The target is an HK97 gp10 family phage protein, or possibly one domain of it.

Target sequence: MELDVFARELSFASAKIAAEIEIGFHVIVKEIEETAKEEIGVYQPAVGPFEAWAPLAESTKADRVRSGYTEDDPLLRSGELKNSIESEVLGLAAIVGTKSEIGLLQERGTDRIPPRPFIGPAYVRKIDPLMNAIGLAITKGFKAY

Starting minibinder sequence: MSERDRLLDALEEAAQEIAARRGREDLLEPVGESDGWYYVRIDLSEEAEDIPKEALDAVIERYYEEKRR

Co-folded model of the target and the binder:
């Protein structure tokens, strides 16, 4: 096959390639959201630049039990934070995040609260699958000629 | 394996390599905060257009380099 023909076929497949990228993108964005939700209530290790979660203080564990919650499920009481995690996707752009003020405090930490990030780590965990989907979309686009 | 299949395999390999590099360089930005949101923002608009083109260029360059040998 001559390279000119191959390059022209790639040009004709561009719409299919873009469609395949968008499909994969939507899937991965949803996986980032679900990963962030699944992290709530489970101690997290360090992930990329994000620190591991510190243990809950004993006074915090005692207060949780007195309030009718589980003893040692960090960031998870009624599920309000977990349920506040959402995503929005438009074409090839997206956000995954929360409007919870508690979420911001936990992600960054404060002078008195160690950081317990959950949005950043979910994203970092999915970068490789996201970029791999782009590479594979080229082949999928060409399957249709 | 046909020549077309070889070119497609090379294209996919080049695209995956380029994509991985961009992910390491461009997509490890810190999370953002605006209007009460705390979030990560992802935008692949440039990558979706650029990566196939860069991968094609890499395949073409390698093809002619091998022919000159």
């Amino acid at each position: 096959m001559e390279l000119d023909v191959f390059a022209r076929e790639l040009s004709f497949a561009s719409a299919k390639i873009a469609a395949e990228i968008e499909i994969g993108f939507h899937v991965i964005v949803k996986e980032i959201e679900e990963t962030a939700k699944e992290e709530i209530g489970v101690y997290q290790p360090a992930v990329g630049p994000f620190e591991a979660w510190a243990p809950l203080a004993e006074s915090t564990k005692a207060d949780r039990v007195r309030s009718g919650y589980t003893e040692d499920d960090p960031l998870l009481r009624s599920g309000e934070l977990k349920n506040s995690i959402e995503s929005e996707v438009l074409g090839l752009a997206a956000i995954v995040g929360t409007k919870s003020e508690i979420g911001l405090l936990q992600e960054r930490g404060t002078d008195r609260i160690p950081p317990r990030p959950f949005i950043g780590p979910a994203y970092v965990r999915k970068i490789d699958p996201l970029m791999n989907a782009i590479g594979l979309a080229i082949t999928k686009g060409f399957k249709a000629y | 394996m046909s020549e077309r299949d070889r070119l497609l395999d090379a294209l996919e390999e080049a695209a995956q390599e380029i994509a991985a590099r961009r992910g390491r360089e461009d997509l490890l930005e810190p999370v953002g905060e605006s209007d009460g949101w705390y979030y990560v923002r992802i935008d692949l608009s440039e990558e979706a257009e650029d990566i196939p083109k860069e991968a094609l260029d890499a395949v073409i360059e390698r093809y002619y380099e091998e022919k000159r040998r």

All structures and binding effects described here are predicted by computer, and none has been measured.

The first candidate swaps R4Y and Y39F into the binder and comes out far behind the template (the best design so far) in the prediction. In the template, R4 of the first helix forms a salt bridge with target E9, and strand residue Y39 rests on target I95. Tyrosine cannot supply the charge, which may matter, but the new complex is too uncertain to interpret.

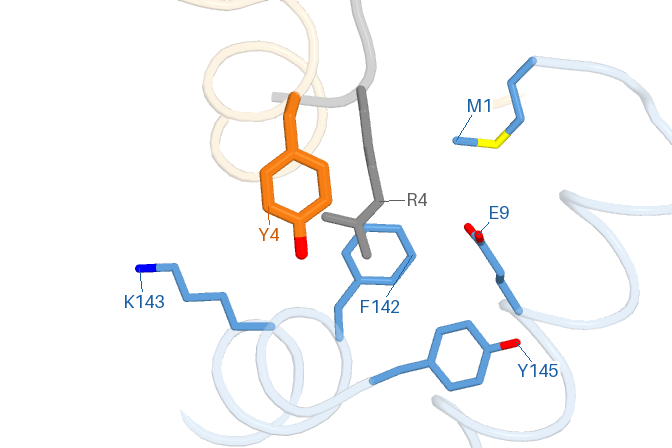
R4Y is shown near target M1, E9 and F142, with the old side chain gray, the new one orange and target residues blue. Each close-up shows one of several predicted models, with close polar atoms joined by dashes; the text goes by what most predictions agree on, which may be fewer bonds.

L7I, L28R and L44Y together are predicted to diminish binding sharply, leaving no reliable placement for the binder. Its L7 ordinarily touches target L3 and F6, while loop residue L28 has no stable partner. Binder L44 lies against target F25 and L130, an oily site that may be too tight for tyrosine.

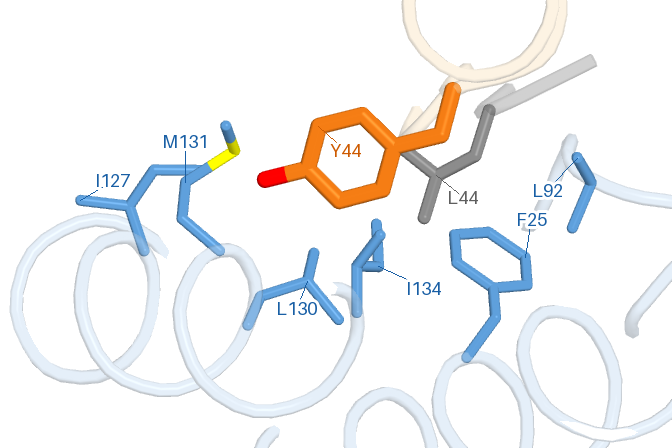
L44Y is shown with target F25, L92 and L130.

With Y38E, Y39L and Y63W, the candidate falls far behind in the prediction. Binder Y38 pairs its backbone with target T98 and lays its ring against L104, E107 and I119, so a glutamate could be repelled by E107. No dependable structure tests this, or shows how binder positions 39 and 63 now meet target I95 and L3.

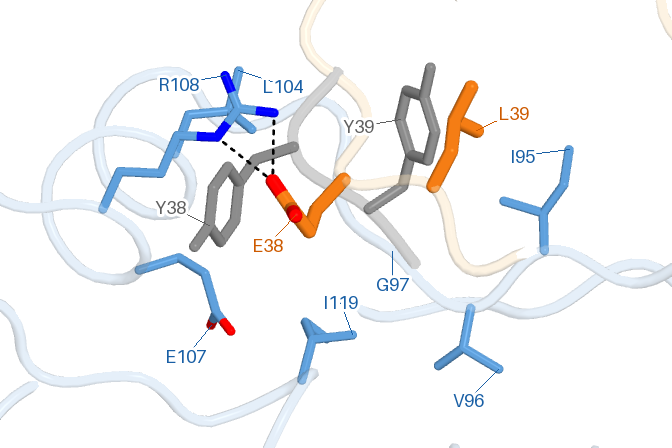
Y38E and Y39L are shown with target I95, L104, E107 and I119.

Combining L28K, Y38V and I42G is predicted to be very harmful, and the binding mode becomes unclear. Valine shortens the binder's reach at 38, while glycine removes the strand side chain that meets target F25 and Y123. Glycine also favors strands poorly, though no single swap can be blamed.

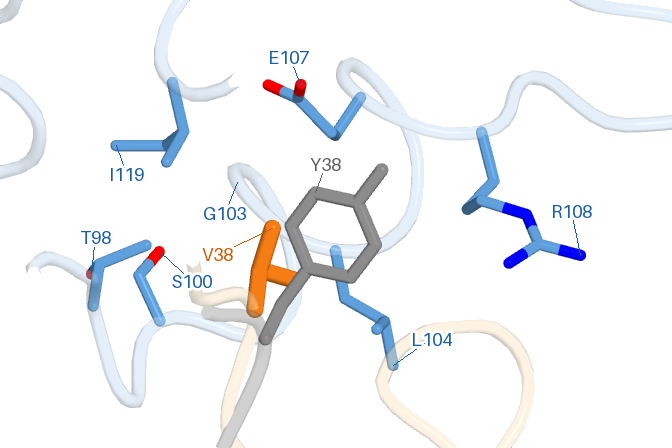
Y38V is shown with target T98, L104, E107 and I119.

E12A, L44I and Y63W are predicted to be harmless, with no real gain, so the template stays. Binder A12 merely touches target T139, where glutamate made a hydrogen bond, and W63 keeps the contact with target L3. Binder I44 retains F25 and the backbone bond to L92 while trading L130 for I134, suggesting that this target patch accepts either aliphatic shape.

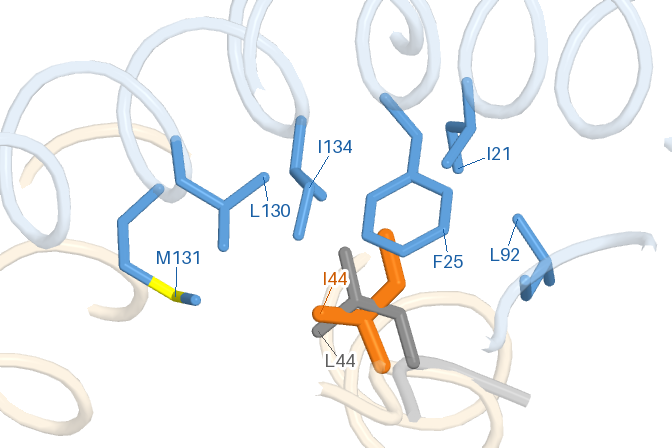
L44I is shown with target F25, L92, L130 and I134.

A steep drop in predicted binding follows E3S, L8E and L27A. In the template, E3 bonds to the backbone of target M1, L8 lies against target F6 and F142, and L27 only grazes the target. Placing a charge beside those aromatic rings is a plausible cost, although the candidate yields no trustworthy arrangement.

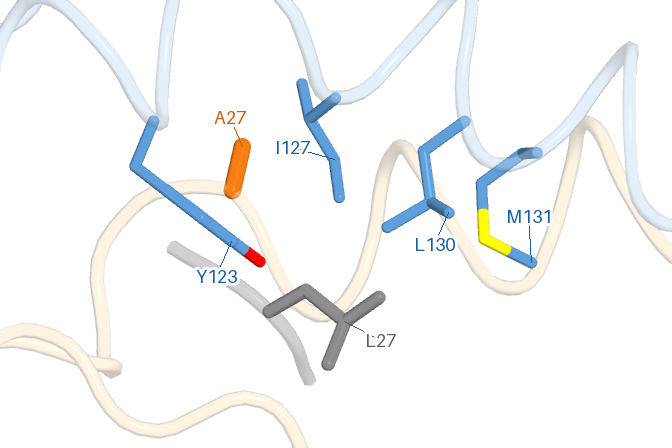
L27A is shown with target Y123 and I127.

The pair I42G and A48V also comes out far behind in the prediction, without a well-defined complex. The binder again gives up its side chain against target F25 and Y123. Meanwhile A48, which touches target I21 from the second helix, becomes a branched residue less suited to helices.

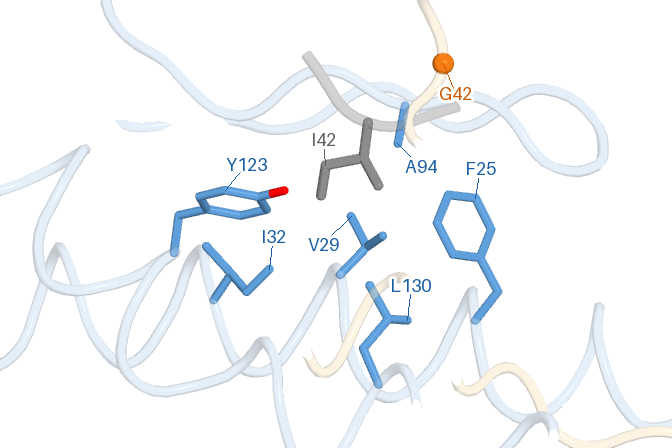
I42G is shown with target F25, A94 and Y123, with the variant overlaid on the earlier design's pose.

Q16E, L28P and A48L are predicted to diminish binding greatly. Binder Q16 hydrogen-bonds to target N132 beside G135, and glutamate would lose its donor group. Proline restricts the binder's loop, and leucine at 48 might crowd target I21, but the model is too doubtful to choose among these explanations.

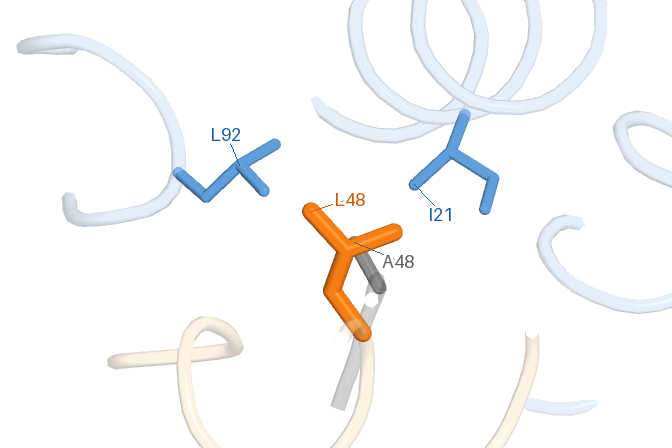
A48L is shown with target I21 and L92.

Swapping in E47D and L56Q is predicted to be very harmful, and the binder finds no convincing position. Its E47 only brushes target M131 and I134, whereas L56 sits against F6, A7 and L10. A polar amide probably suits that greasy helical face poorly.

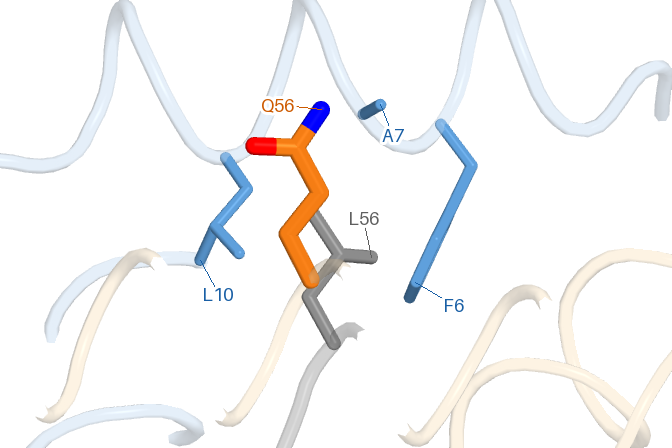
L56Q is shown with target F6, A7 and L10, with the variant overlaid on the earlier design's pose.

L28K with S45A lands far behind in the prediction and gives no credible complex. Binder L28 has no lasting target contact and S45 scarcely reaches target L92, so the contacts do not explain the loss.

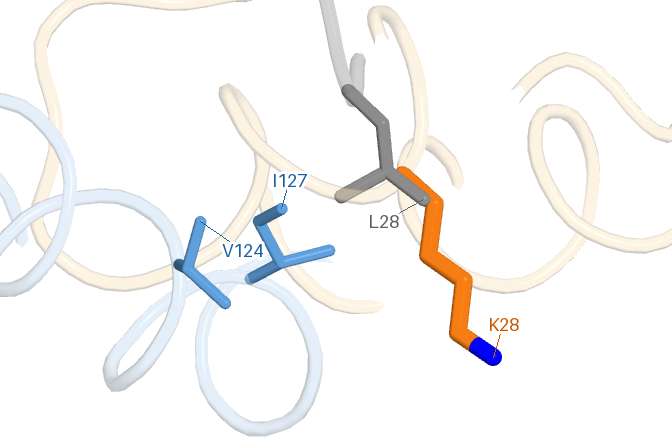
L28K is shown with target V124 and I127, with the variant overlaid on the earlier design's pose.

Predicted binding falls heavily with E3Q and L8T. Glutamine could in principle preserve the bond to target M1, but threonine is shorter and more polar than the leucine facing target F6 and F142. Poorer coverage of those rings is a possible cause, though the placement is unresolved.

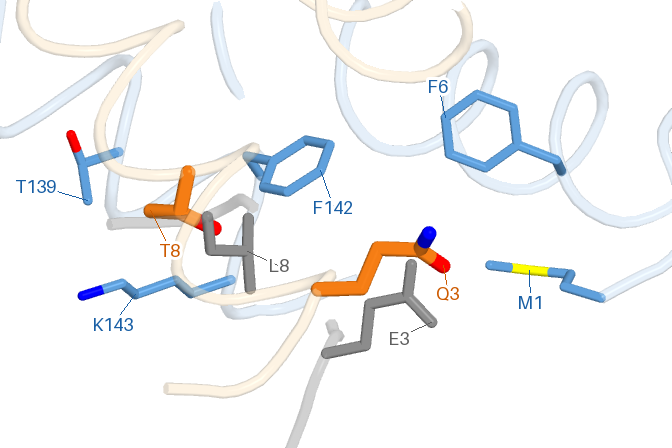
L8T and E3Q are shown with target M1, F6 and F142.

L8R and I42V are likewise predicted to be very harmful, again with no secure structure. Arginine brings charge to target F6 and F142, while valine offers less bulk to F25 and Y123. Either could weaken a hydrophobic contact.

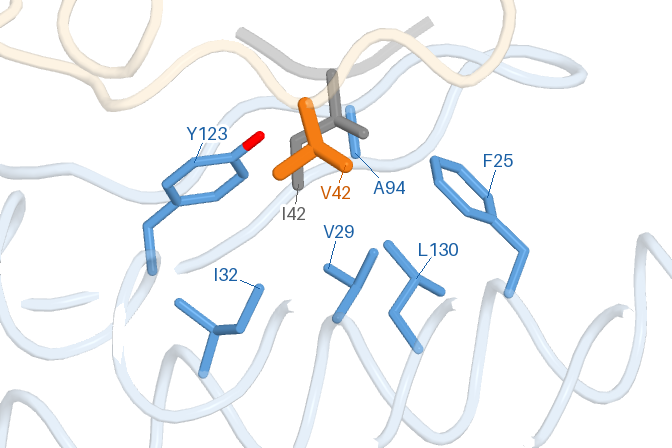
I42V is shown with target F25, A94 and Y123.

Q16L, D26L and Y38V together are predicted to boost binding, and this candidate becomes the template. Binder L16 gives up the hydrogen bond to target N132 but lies along N132, G135 and L136. In the binder's loop, L26 reaches target I127 and bonds through its backbone to Y123, where aspartate had no steady partner. Binder V38 loses target I119 but keeps L104, E107 and the pairing with T98. The added hydrophobic contact may explain the gain, and the earlier loss involving Y38V evidently depended on its context.

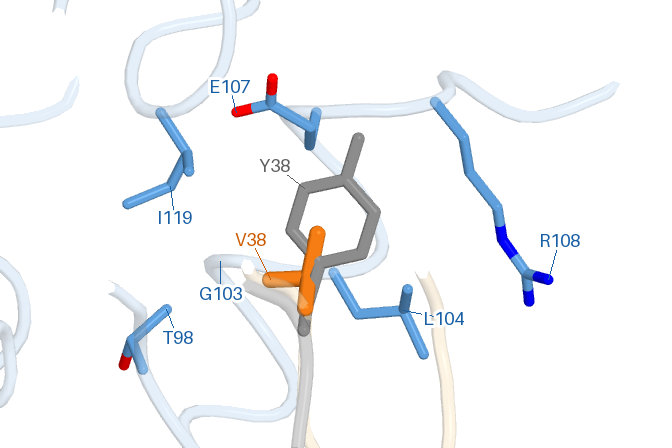
Y38V is shown with target T98, L104, E107 and I119.

On this template, L16M, Y39F and L56D come out behind in the prediction. Binder M16 and F39 keep their predecessors' contacts, but D56 retains only target L10, losing F6 and A7. As with glutamine earlier, polarity at 56 is the likely liability.

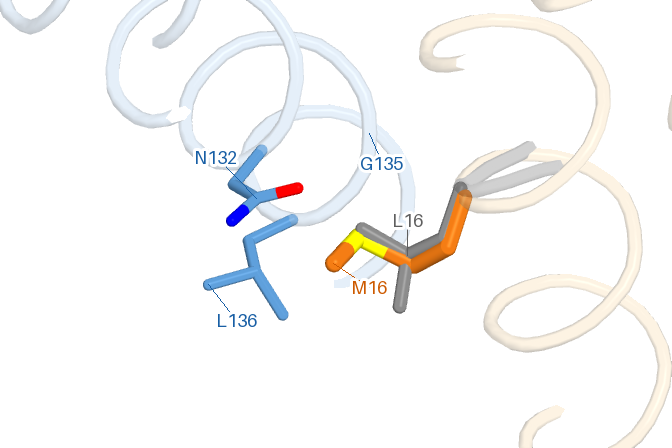
L16M is shown with target N132, G135 and L136.

E3R, L7I and I51V are predicted to diminish binding. Binder R3 gains a contact with target M1, I7 trades target L3 for M1, and V51 shifts from target I138 to I134. Binder L11 also exchanges target F142 for I138, so the helices may be seated less well, though no one cause stands out.

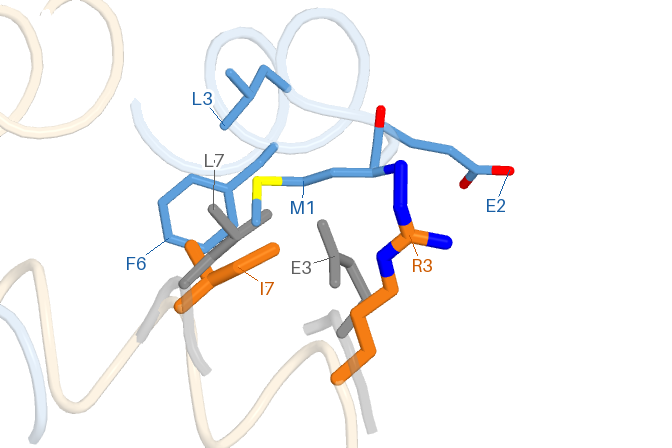
L7I and E3R are shown with target M1, L3 and F6.

The prediction puts A15M, L16M and V40I far behind. Binder M15 contacts target I138 instead of G135, and M16 now hardly reaches N132. Binder I40 keeps its contacts and adds packing against target V96. Since M16 held its place in an earlier candidate, the bulk at 15 may be pushing the helix away.

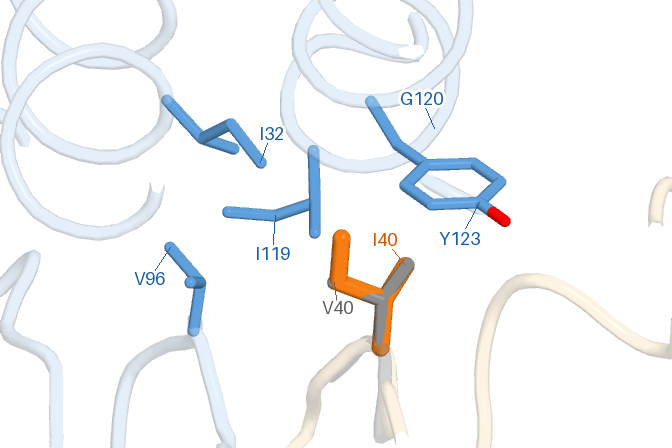
V40I is shown with target V96, I119 and Y123.

L26V, G36F and Y39A are predicted to be harmful. Binder F36 spreads over target E86, E88, I95 and G97 through K99, but A39 is left with only glancing contacts. Binder V26 touches target Y123 yet loses the backbone bond to it and the contact with I127. The new aromatic contact apparently cannot offset these losses.

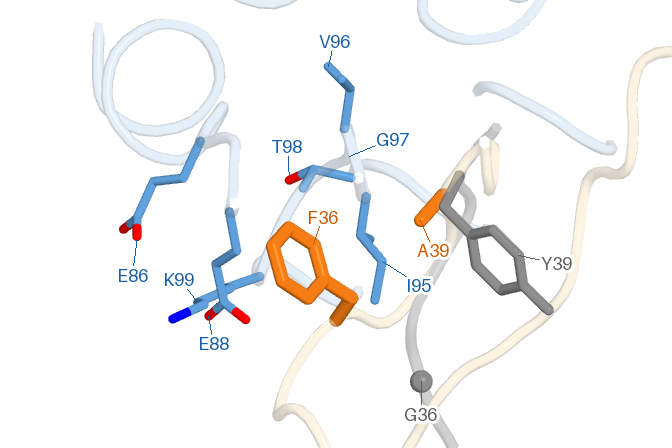
G36F and Y39A are shown with target E86, E88, I95 and K99, with the old binder overlaid on the new pose.

L11F and V40Y come out ahead in the prediction, and both pass into the template. Binder F11 adds target I138 to F6, L10 and F142. Binder Y40 keeps its pairing with target V96 and its contact with I119 and Y123, extends to F50, E107 and G120, and hydrogen-bonds to R108 and Y123. Both rings appear to fill available hydrophobic space, with tyrosine also satisfying a polar edge, but their separate contributions are unknown.

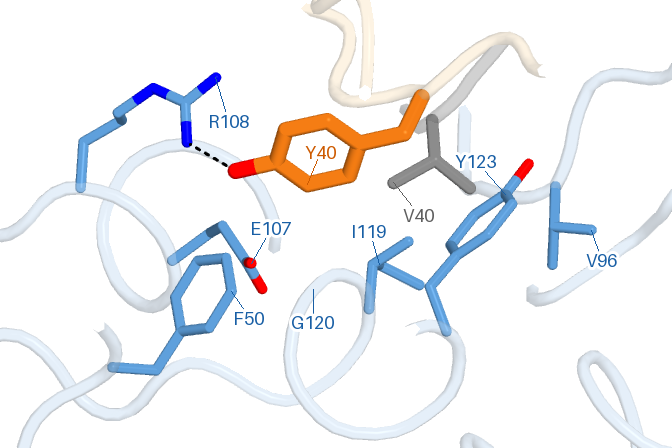
V40Y is shown with target F50, R108, I119 and Y123.

L8E with I42G is predicted to diminish binding severely. Binder E8 keeps only target K143, losing F6 and F142, while G42 preserves the backbone bond to target A94 but loses F25 and Y123. Strand pairing seems insufficient without the surrounding hydrophobic packing.

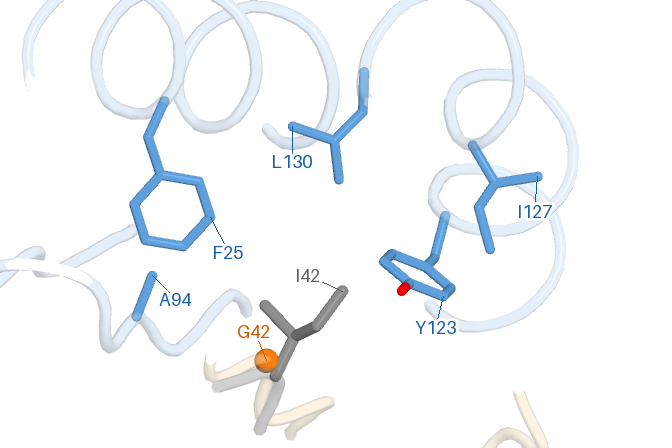
I42G is shown with target F25, A94 and Y123.

The best design overall carries L11F, Q16L, D26L, Y38V and V40Y. It comes out far ahead of the start in the prediction, with a confidently modelled interface.

Final sequence: MSERDRLLDAFEEAALEIAARRGRELLLEPVGESDGWVYYRIDLSEEAEDIPKEALDAVIERYYEEKRR

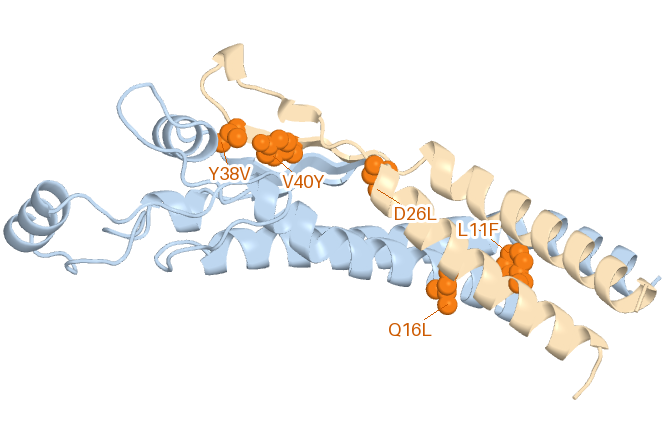
The final complex is shown with the target pale blue, the binder pale orange and the side chains that differ from the start as orange spheres.

The predictions favor a binder whose residues 38, 40, 42 and 44 pair their backbones with target T98, V96, A94 and L92. Along this stretch, valine suffices at 38, tyrosine at 40 reaches target F50 and R108, isoleucine at 42 covers F25 and Y123, and leucine at 44 (or isoleucine, on the starting design) meets F25. On the binder's helices, the favored residues are leucine at 7, 8 and 56 and phenylalanine at 11 around target F6, with leucine at 16 against L136. Leucine at binder position 26 covers target I127, and salt bridges from binder R4 and E33 to target E9 and R108 persist.

The predictions disfavor candidates with polar or charged residues at binder positions 8 or 56, a smaller side chain at 42, or added bulk at 15 or 48. Because every swap was tested alongside others, these preferences remain inferences from combinations.